Engineer: The binder covers a mostly helical surface of a Caulobacter HTH merR-type domain-containing protein, where nonpolar side chains lie among charged ones.

The target sequence is: MQAAALSKNNTAAPRFSLRSSELPIGVVAEQLGLTLRAIRHYEEMGLIACGRGPKNVRTLGQSARARLAAIADLKSLGLPISEIVDLLGEDGACPDRLKTRLRAQLEALDARRTAIAGYLSGL

The starting minibinder, 88 residues long, is: HKSFKEILKEFKEFMDGVDDKDDADKVVSGAMKFMDLLASAQKSPILKKVINKFHKKYNNIKKNKDLSDEEKVKEAKEAKEFFIDFFQ

Computed backbone of the complex, before any changes:
Amino acid sequence: MQAAALSKNNTAAPRFSLRSSELPIGVVAEQLGLTLRAIRHYEEMGLIACGRGPKNVRTLGQSARARLAAIADLKSLGLPISEIVDLLGEDGACPDRLKTRLRAQLEALDARRTAIAGYLSGL
Amino acid sequence: HKSFKEILKEFKEFMDGVDDKDDADKVVSGAMKFMDLLASAQKSPILKKVINKFHKKYNNIKKNKDLSDEEKVKEAKEAKEFFIDFFQ
């Protein structure tokens, strides 16, 4: 007798439906370190699409959350939002363009690190 | 042939000079003219679309009869702050 006889079949159960993957924008904002105002502006500018949940609350599906996470990540690396939007395009970033831009960012940060180290040495 | 950066600086200066008592239609129409100039100087089709959405945002402020002149100026300044933050 097995109380867990359904566990293998239940791993395929749709308890993780697409409907359960929608999150309120407040939750997403907290997770990604974005303000609600920024997310609403991104929607208004057409960078993401929001759904609506109970009481007409804005929600974000997996695709919109992934796009916001990419925006947040690249912003944390020092890229301006306009450049991030241009790199990501409508269909996601071209890997080669993104790699080229990130290598340039690394070079800029390395130069800044070297300049700071030089200034410190002269104190 | 002013660059995008030069036009952006002029837009910031125009909006920074706005007083609460300024004519809302002049402020919003001025911002819309700057959006046109910035869109024309922008080579990225995706970023041009974004600038055109800001133009639409200003036009909606201008046409909103539920807003006072002071409220229109305040919303125009808020839109400017977001625009500048987006491009810097």

How do they meet?

Analyst: All structures and binding effects discussed here are computed, not measured. Binder helices 3 and 4 cover the target's H41, Y42, M45, L47, I81, S82 and V85, with polar links to its acidic E44, D86 and E90. Each round is compared with the reference, the best design so far.

Engineer: Round 1 makes F54R+E78D, in helices 3 and 4. What happens?

Analyst: Predicted binding is reduced. Binder F54 originally rests on target M45, while binder E78 grazes target R37. The variant cannot be placed reliably, so its contacts are unknown, though a charge may suit the methionine poorly.

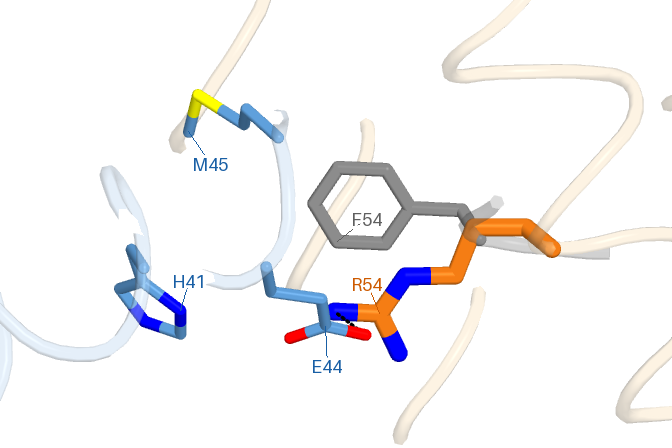
F54R near target H41, E44 and M45, with the old side chain gray, the new one orange and target residues blue. Only one of the repeated predictions is pictured each time, with dashes for its possible hydrogen bonds; the description keeps to bonds found in a majority of the models.

Engineer: And F54L+F82N+F86W in round 2?

Analyst: That gives a large predicted loss. In the reference, these phenylalanines cover target residues including Y42, M45, I81 and V85. No dependable binding arrangement emerges for the variant. Reshaping so much nonpolar surface probably spoils the fit, but no single substitution can be blamed.

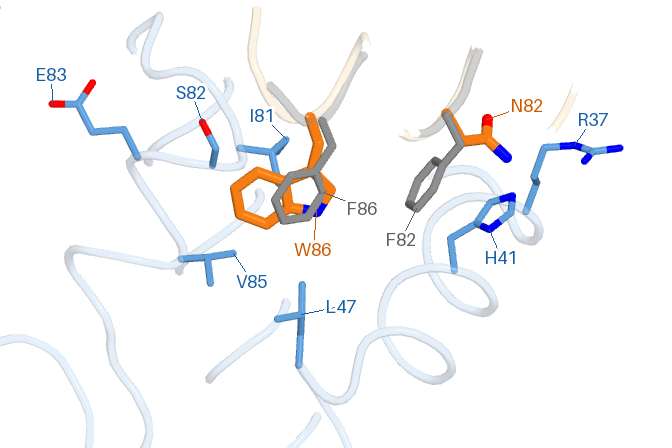
F86W and F82N, with the variant laid onto the earlier design's pose, near target H41, I81 and V85.

Engineer: What about round 3, V28A+K33M+I46N?

Analyst: Computed binding goes down, and the binder's placement becomes uncertain. Its V28 and K33, in helix 2, have no lasting target contact, whereas its I46, in helix 3, touches target G89. Either lost packing or a change within the binder could be responsible.

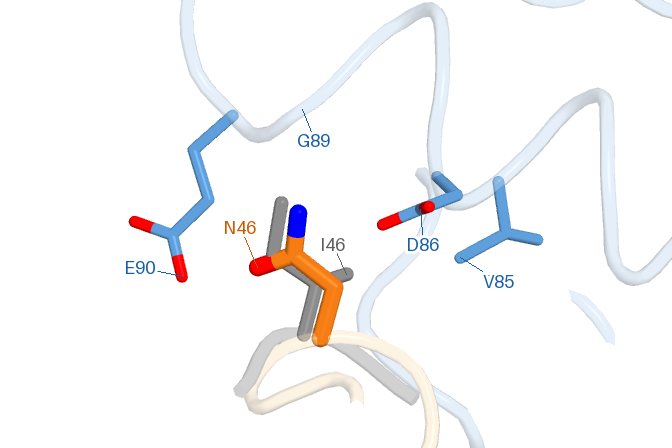
I46N near target V85, D86 and G89.

Engineer: Round 4 changes helix 3 lysines with K49N+K53T+K57E.

Analyst: Predicted affinity decreases sharply. In the reference, binder K49 and K57 form salt bridges with target E90 and E44, and binder K53 lies against target M45. Removing positive charge beside an acidic surface plausibly hurts, although there is no trustworthy new complex to inspect.

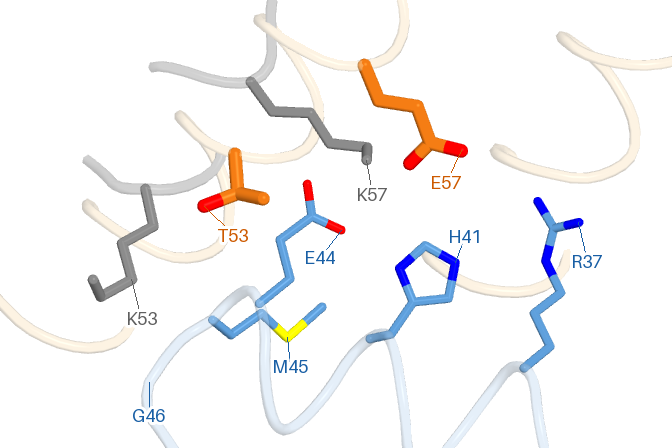
K53T and K57E near target H41, E44 and M45.

Engineer: What does K9Q, in helix 1, do in round 5?

Analyst: Predicted binding is essentially unchanged. Neither lysine nor glutamine keeps a contact with the target from here, and the starting design remains the reference.

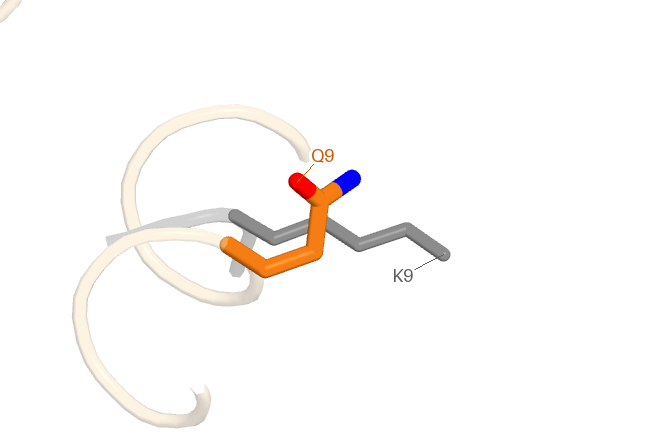
K9Q, with no target residue close enough to be drawn.

Engineer: Round 6 adds a hydroxyl in helix 4 through F82Y.

Analyst: The modelled interaction gets weaker. Binder F82 sits against target H41 and Y42, and with tyrosine the binder has no clear placement. The site may lack room for a polar tip on the ring.

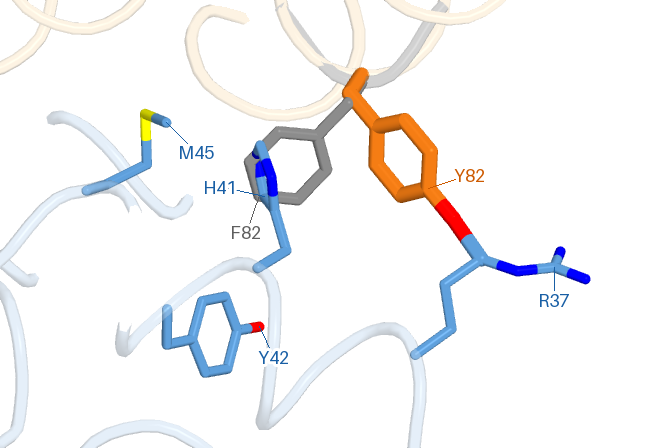
F82Y near target H41, Y42 and M45.

Engineer: How does L47N, in helix 3, fare in round 7?

Analyst: It brings a predicted gain and becomes the reference. The binder's leucine lay against target S82, V85 and D86. Asparagine still touches S82 and forms hydrogen bonds to its backbone and to D86, so an amide seems to suit this polar spot. Binder I46 also shifts from target G89 to V85, and binder F82 reaches target R37.

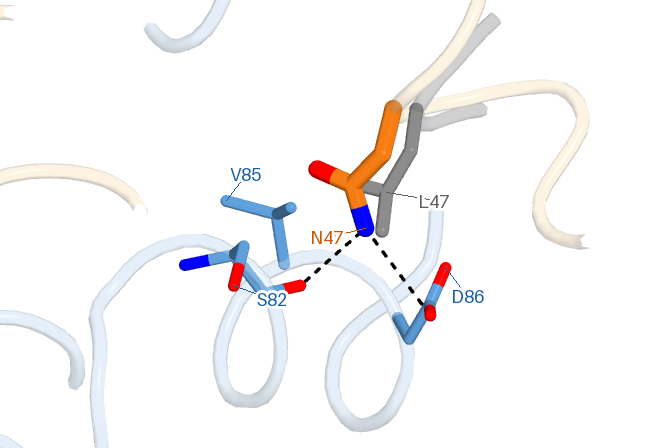
L47N beside target S82, V85 and D86.

Engineer: Round 8 puts aromatics along helix 3 with I46F+N47Y+K53W.

Analyst: Computed binding falls steeply, leaving no reliable arrangement. The substitutions remove the asparagine that bonds to target S82 and D86 and enlarge the side chains facing target V85 and M45. Crowding is possible, but the individual effects cannot be separated.

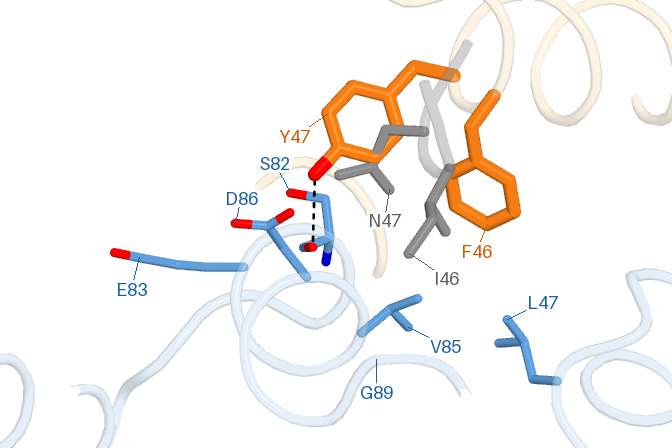
N47Y and I46F near target S82, V85, D86 and G89.

Engineer: What follows from K53I+D85Q in round 9?

Analyst: Predicted affinity decreases. Binder I53 touches target E44 as well as M45. In helix 4, however, binder D85 had a salt bridge with target K75, and glutamine only brushes target K75 and I81. The lost charge pair may outweigh the added packing.

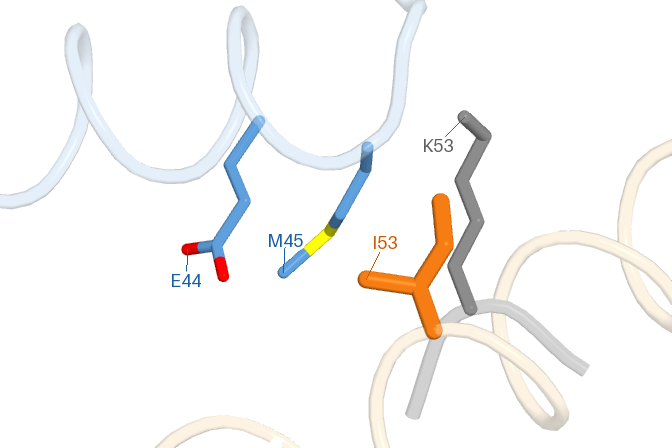
K53I beside target E44 and M45.

Engineer: And round 10, V50A+K53N+F87L?

Analyst: The predicted loss is large. In the reference, binder V50 skims target M45, binder K53 rests on it, and binder F87 meets target S82. Smaller side chains may leave this surface poorly covered, though the new complex is too uncertain to confirm that.

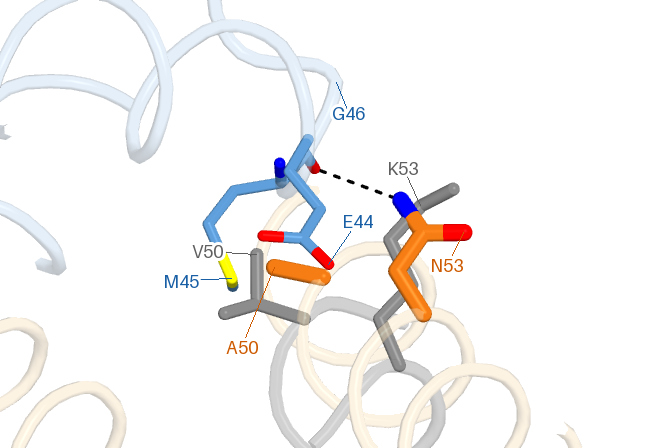
K53N and V50A near target E44, M45 and G46.

Engineer: Round 11 makes K53Y+Y58F, both in helix 3.

Analyst: Predicted binding is improved, and both substitutions carry forward. Binder Y53 keeps the contact with target M45, leans on E44, and hydrogen bonds to H41 and E44. Binder F82 trades target R37 for A38 and M45, while binder K57 loses its salt bridge. Binder position 58 has no steady contact either way, making Y53 the likelier, though unproven, contributor.

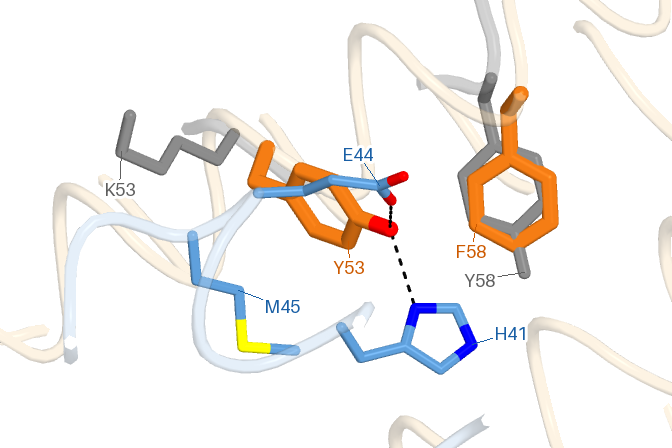
K53Y and Y58F, with target H41, E44 and M45.

Engineer: What does N47L+Y53R do in round 12?

Analyst: It makes the modelled interaction weaker. Leucine restores its earlier packing but gives up the hydrogen bond to target S82. Arginine touches target M45 and G46 and bonds to the M45 backbone, but lacks tyrosine's bonds to H41 and E44. Binder K57 regains its salt bridge as binder D85 loses its own. The amide and ring together appear to fit better.

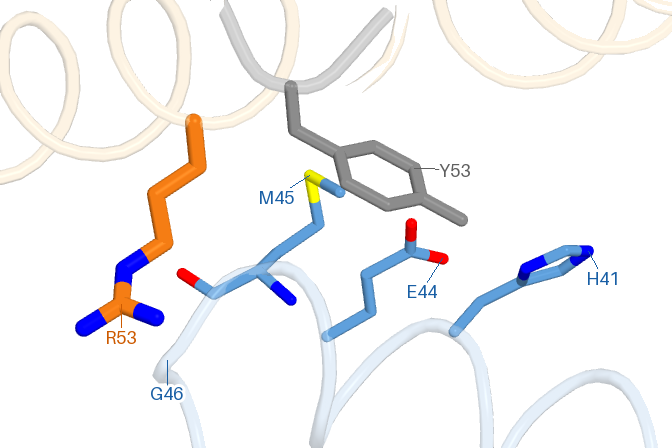
Y53R near target H41, E44, M45 and G46.

Engineer: Round 13 takes F54R alone.

Analyst: Predicted binding is greatly reduced. The ring against target M45 is gone, and the arginine variant has no credible placement. This suggests the site needs nonpolar packing, and that F54R could account for round 1.

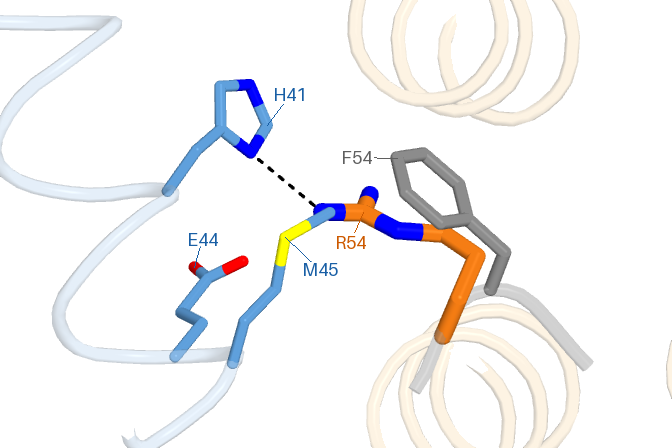
F54R near target H41, E44 and M45.

Engineer: How about K49R+Y53W+K57E, along helix 3, in round 14?

Analyst: Predicted affinity increases, making this the reference. Binder K49 only grazed target M45 and G46, whereas arginine hydrogen bonds to the M45 backbone and pairs with target E90. Tryptophan gives up tyrosine's hydrogen bonds but spreads across target H41, E44 and M45. Binder K57 touched target H41, while glutamate sits near the like charge of target E44. The first two substitutions may outweigh that repulsion, but none is isolated.

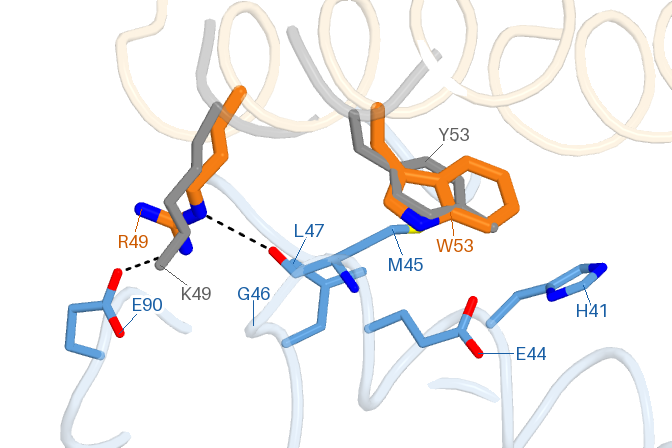
Y53W and K49R near target H41, E44, M45 and E90.

Engineer: Round 15 is V28L+W53K+E78D.

Analyst: Computed binding goes down sharply. Binder L28 has no steady target contact, and binder D78 keeps the salt bridge to target R37. Lysine retains only target M45 from the surface tryptophan covered, so losing the ring is the likeliest cause. Binder R49 also loses its backbone bond, and binder V50 and F82 lose some packing, although binder F54 and E57 now reach target H41.

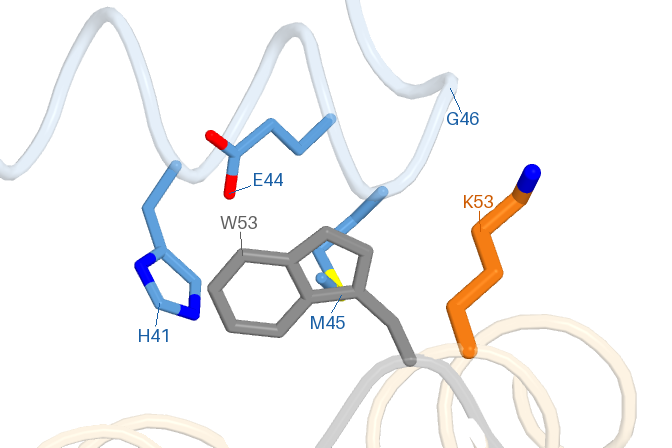
W53K near target H41, E44 and M45.

Engineer: What does F82Y do on this reference, in round 16?

Analyst: It gives a predicted loss. Tyrosine keeps target H41 and M45 and adds a hydrogen bond to H41, but no longer touches A38. Binder E78 also parts from target R37, and binder F86 from target Y42. The new bond apparently does not repay the disturbance around it.

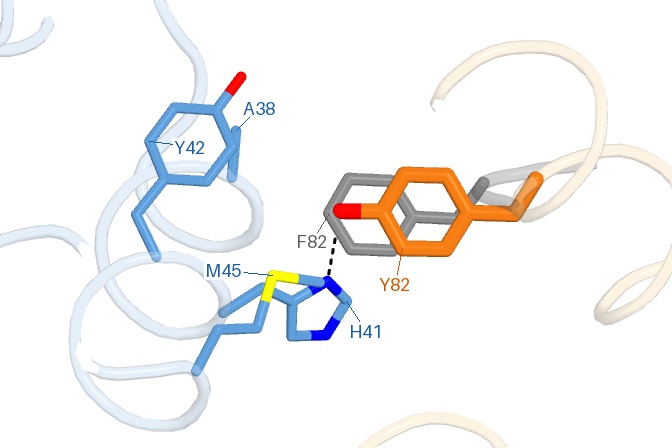
F82Y near target A38, H41, Y42 and M45.

Engineer: And F54L alone, in round 17?

Analyst: The modelled interaction gets much weaker. Phenylalanine reaches target M45, whereas leucine holds no target contact. Together with the arginine result, this implies that being nonpolar is not enough, and that the ring's reach or shape matters.

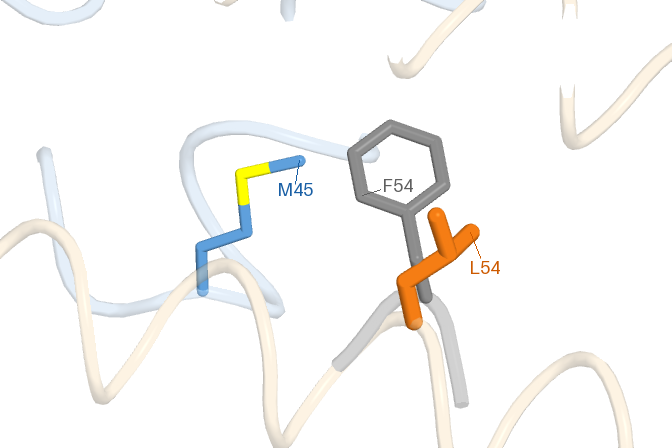
F54L with target M45.

Engineer: Round 18 makes the same exchange in helix 4, F86L.

Analyst: Predicted affinity decreases greatly. Binder F86 nestles among target Y42, M45, L47, I81, S82 and V85. Leucine keeps the backbone hydrogen bonds with I81 and S82, but its packing shrinks to M45 and I81. It probably underfills this largely nonpolar site.

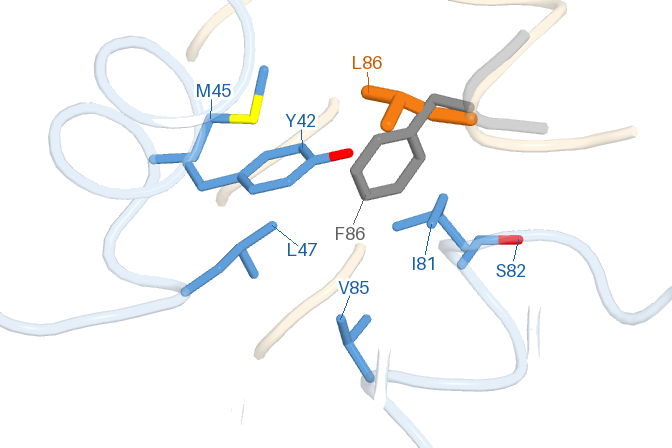
F86L among target Y42, M45, L47, I81, S82 and V85.

Engineer: What comes of K9Q+S29K+E78D in round 19?

Analyst: Computed binding stays about level, so the reference stands. Binder positions 9 and 29 have no steady target contact before or after. Binder D78 loses the salt bridge to target R37, while binder I46 picks up target E90. That bridge therefore looks dispensable here.

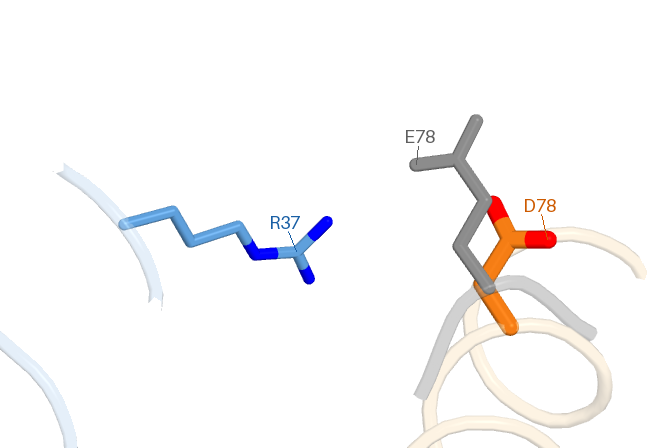
E78D with target R37.

Engineer: Which design comes out best overall?

Analyst: The round 14 design does, with a large predicted gain over the start. It carries L47N+K49R+K53W+K57E+Y58F, and its interface is predicted with confidence.

Its sequence is: HKSFKEILKEFKEFMDGVDDKDDADKVVSGAMKFMDLLASAQKSPINKRVINWFHKEFNNIKKNKDLSDEEKVKEAKEAKEFFIDFFQ

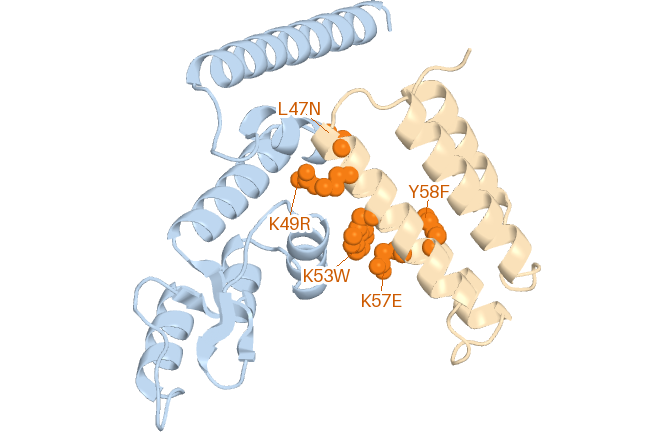
The whole final complex, with the target pale blue, the binder pale orange and side chains that differ from the start as orange spheres.

Engineer: What does this target want from a binder?

Analyst: The predictions favor aromatic rings around target M45 and its neighbors. Single substitutions support phenylalanine at binder positions 54, 82 and 86, and asparagine over leucine at binder position 47, where it bonds to the target's S82 backbone.

With less certainty, because the substitutions came in groups, they favor a broad ring such as tryptophan at binder position 53, arginine at 49 facing target E90, and aspartate at 85 facing target K75. Binder E57 and F58 are carried along with no demonstrated benefit of their own.

The predictions argue against leucine at binder positions 54 and 86, arginine at 54, and tyrosine at 82. They favor keeping those phenylalanines intact and placing hydrogen bonds and complementary charges around them.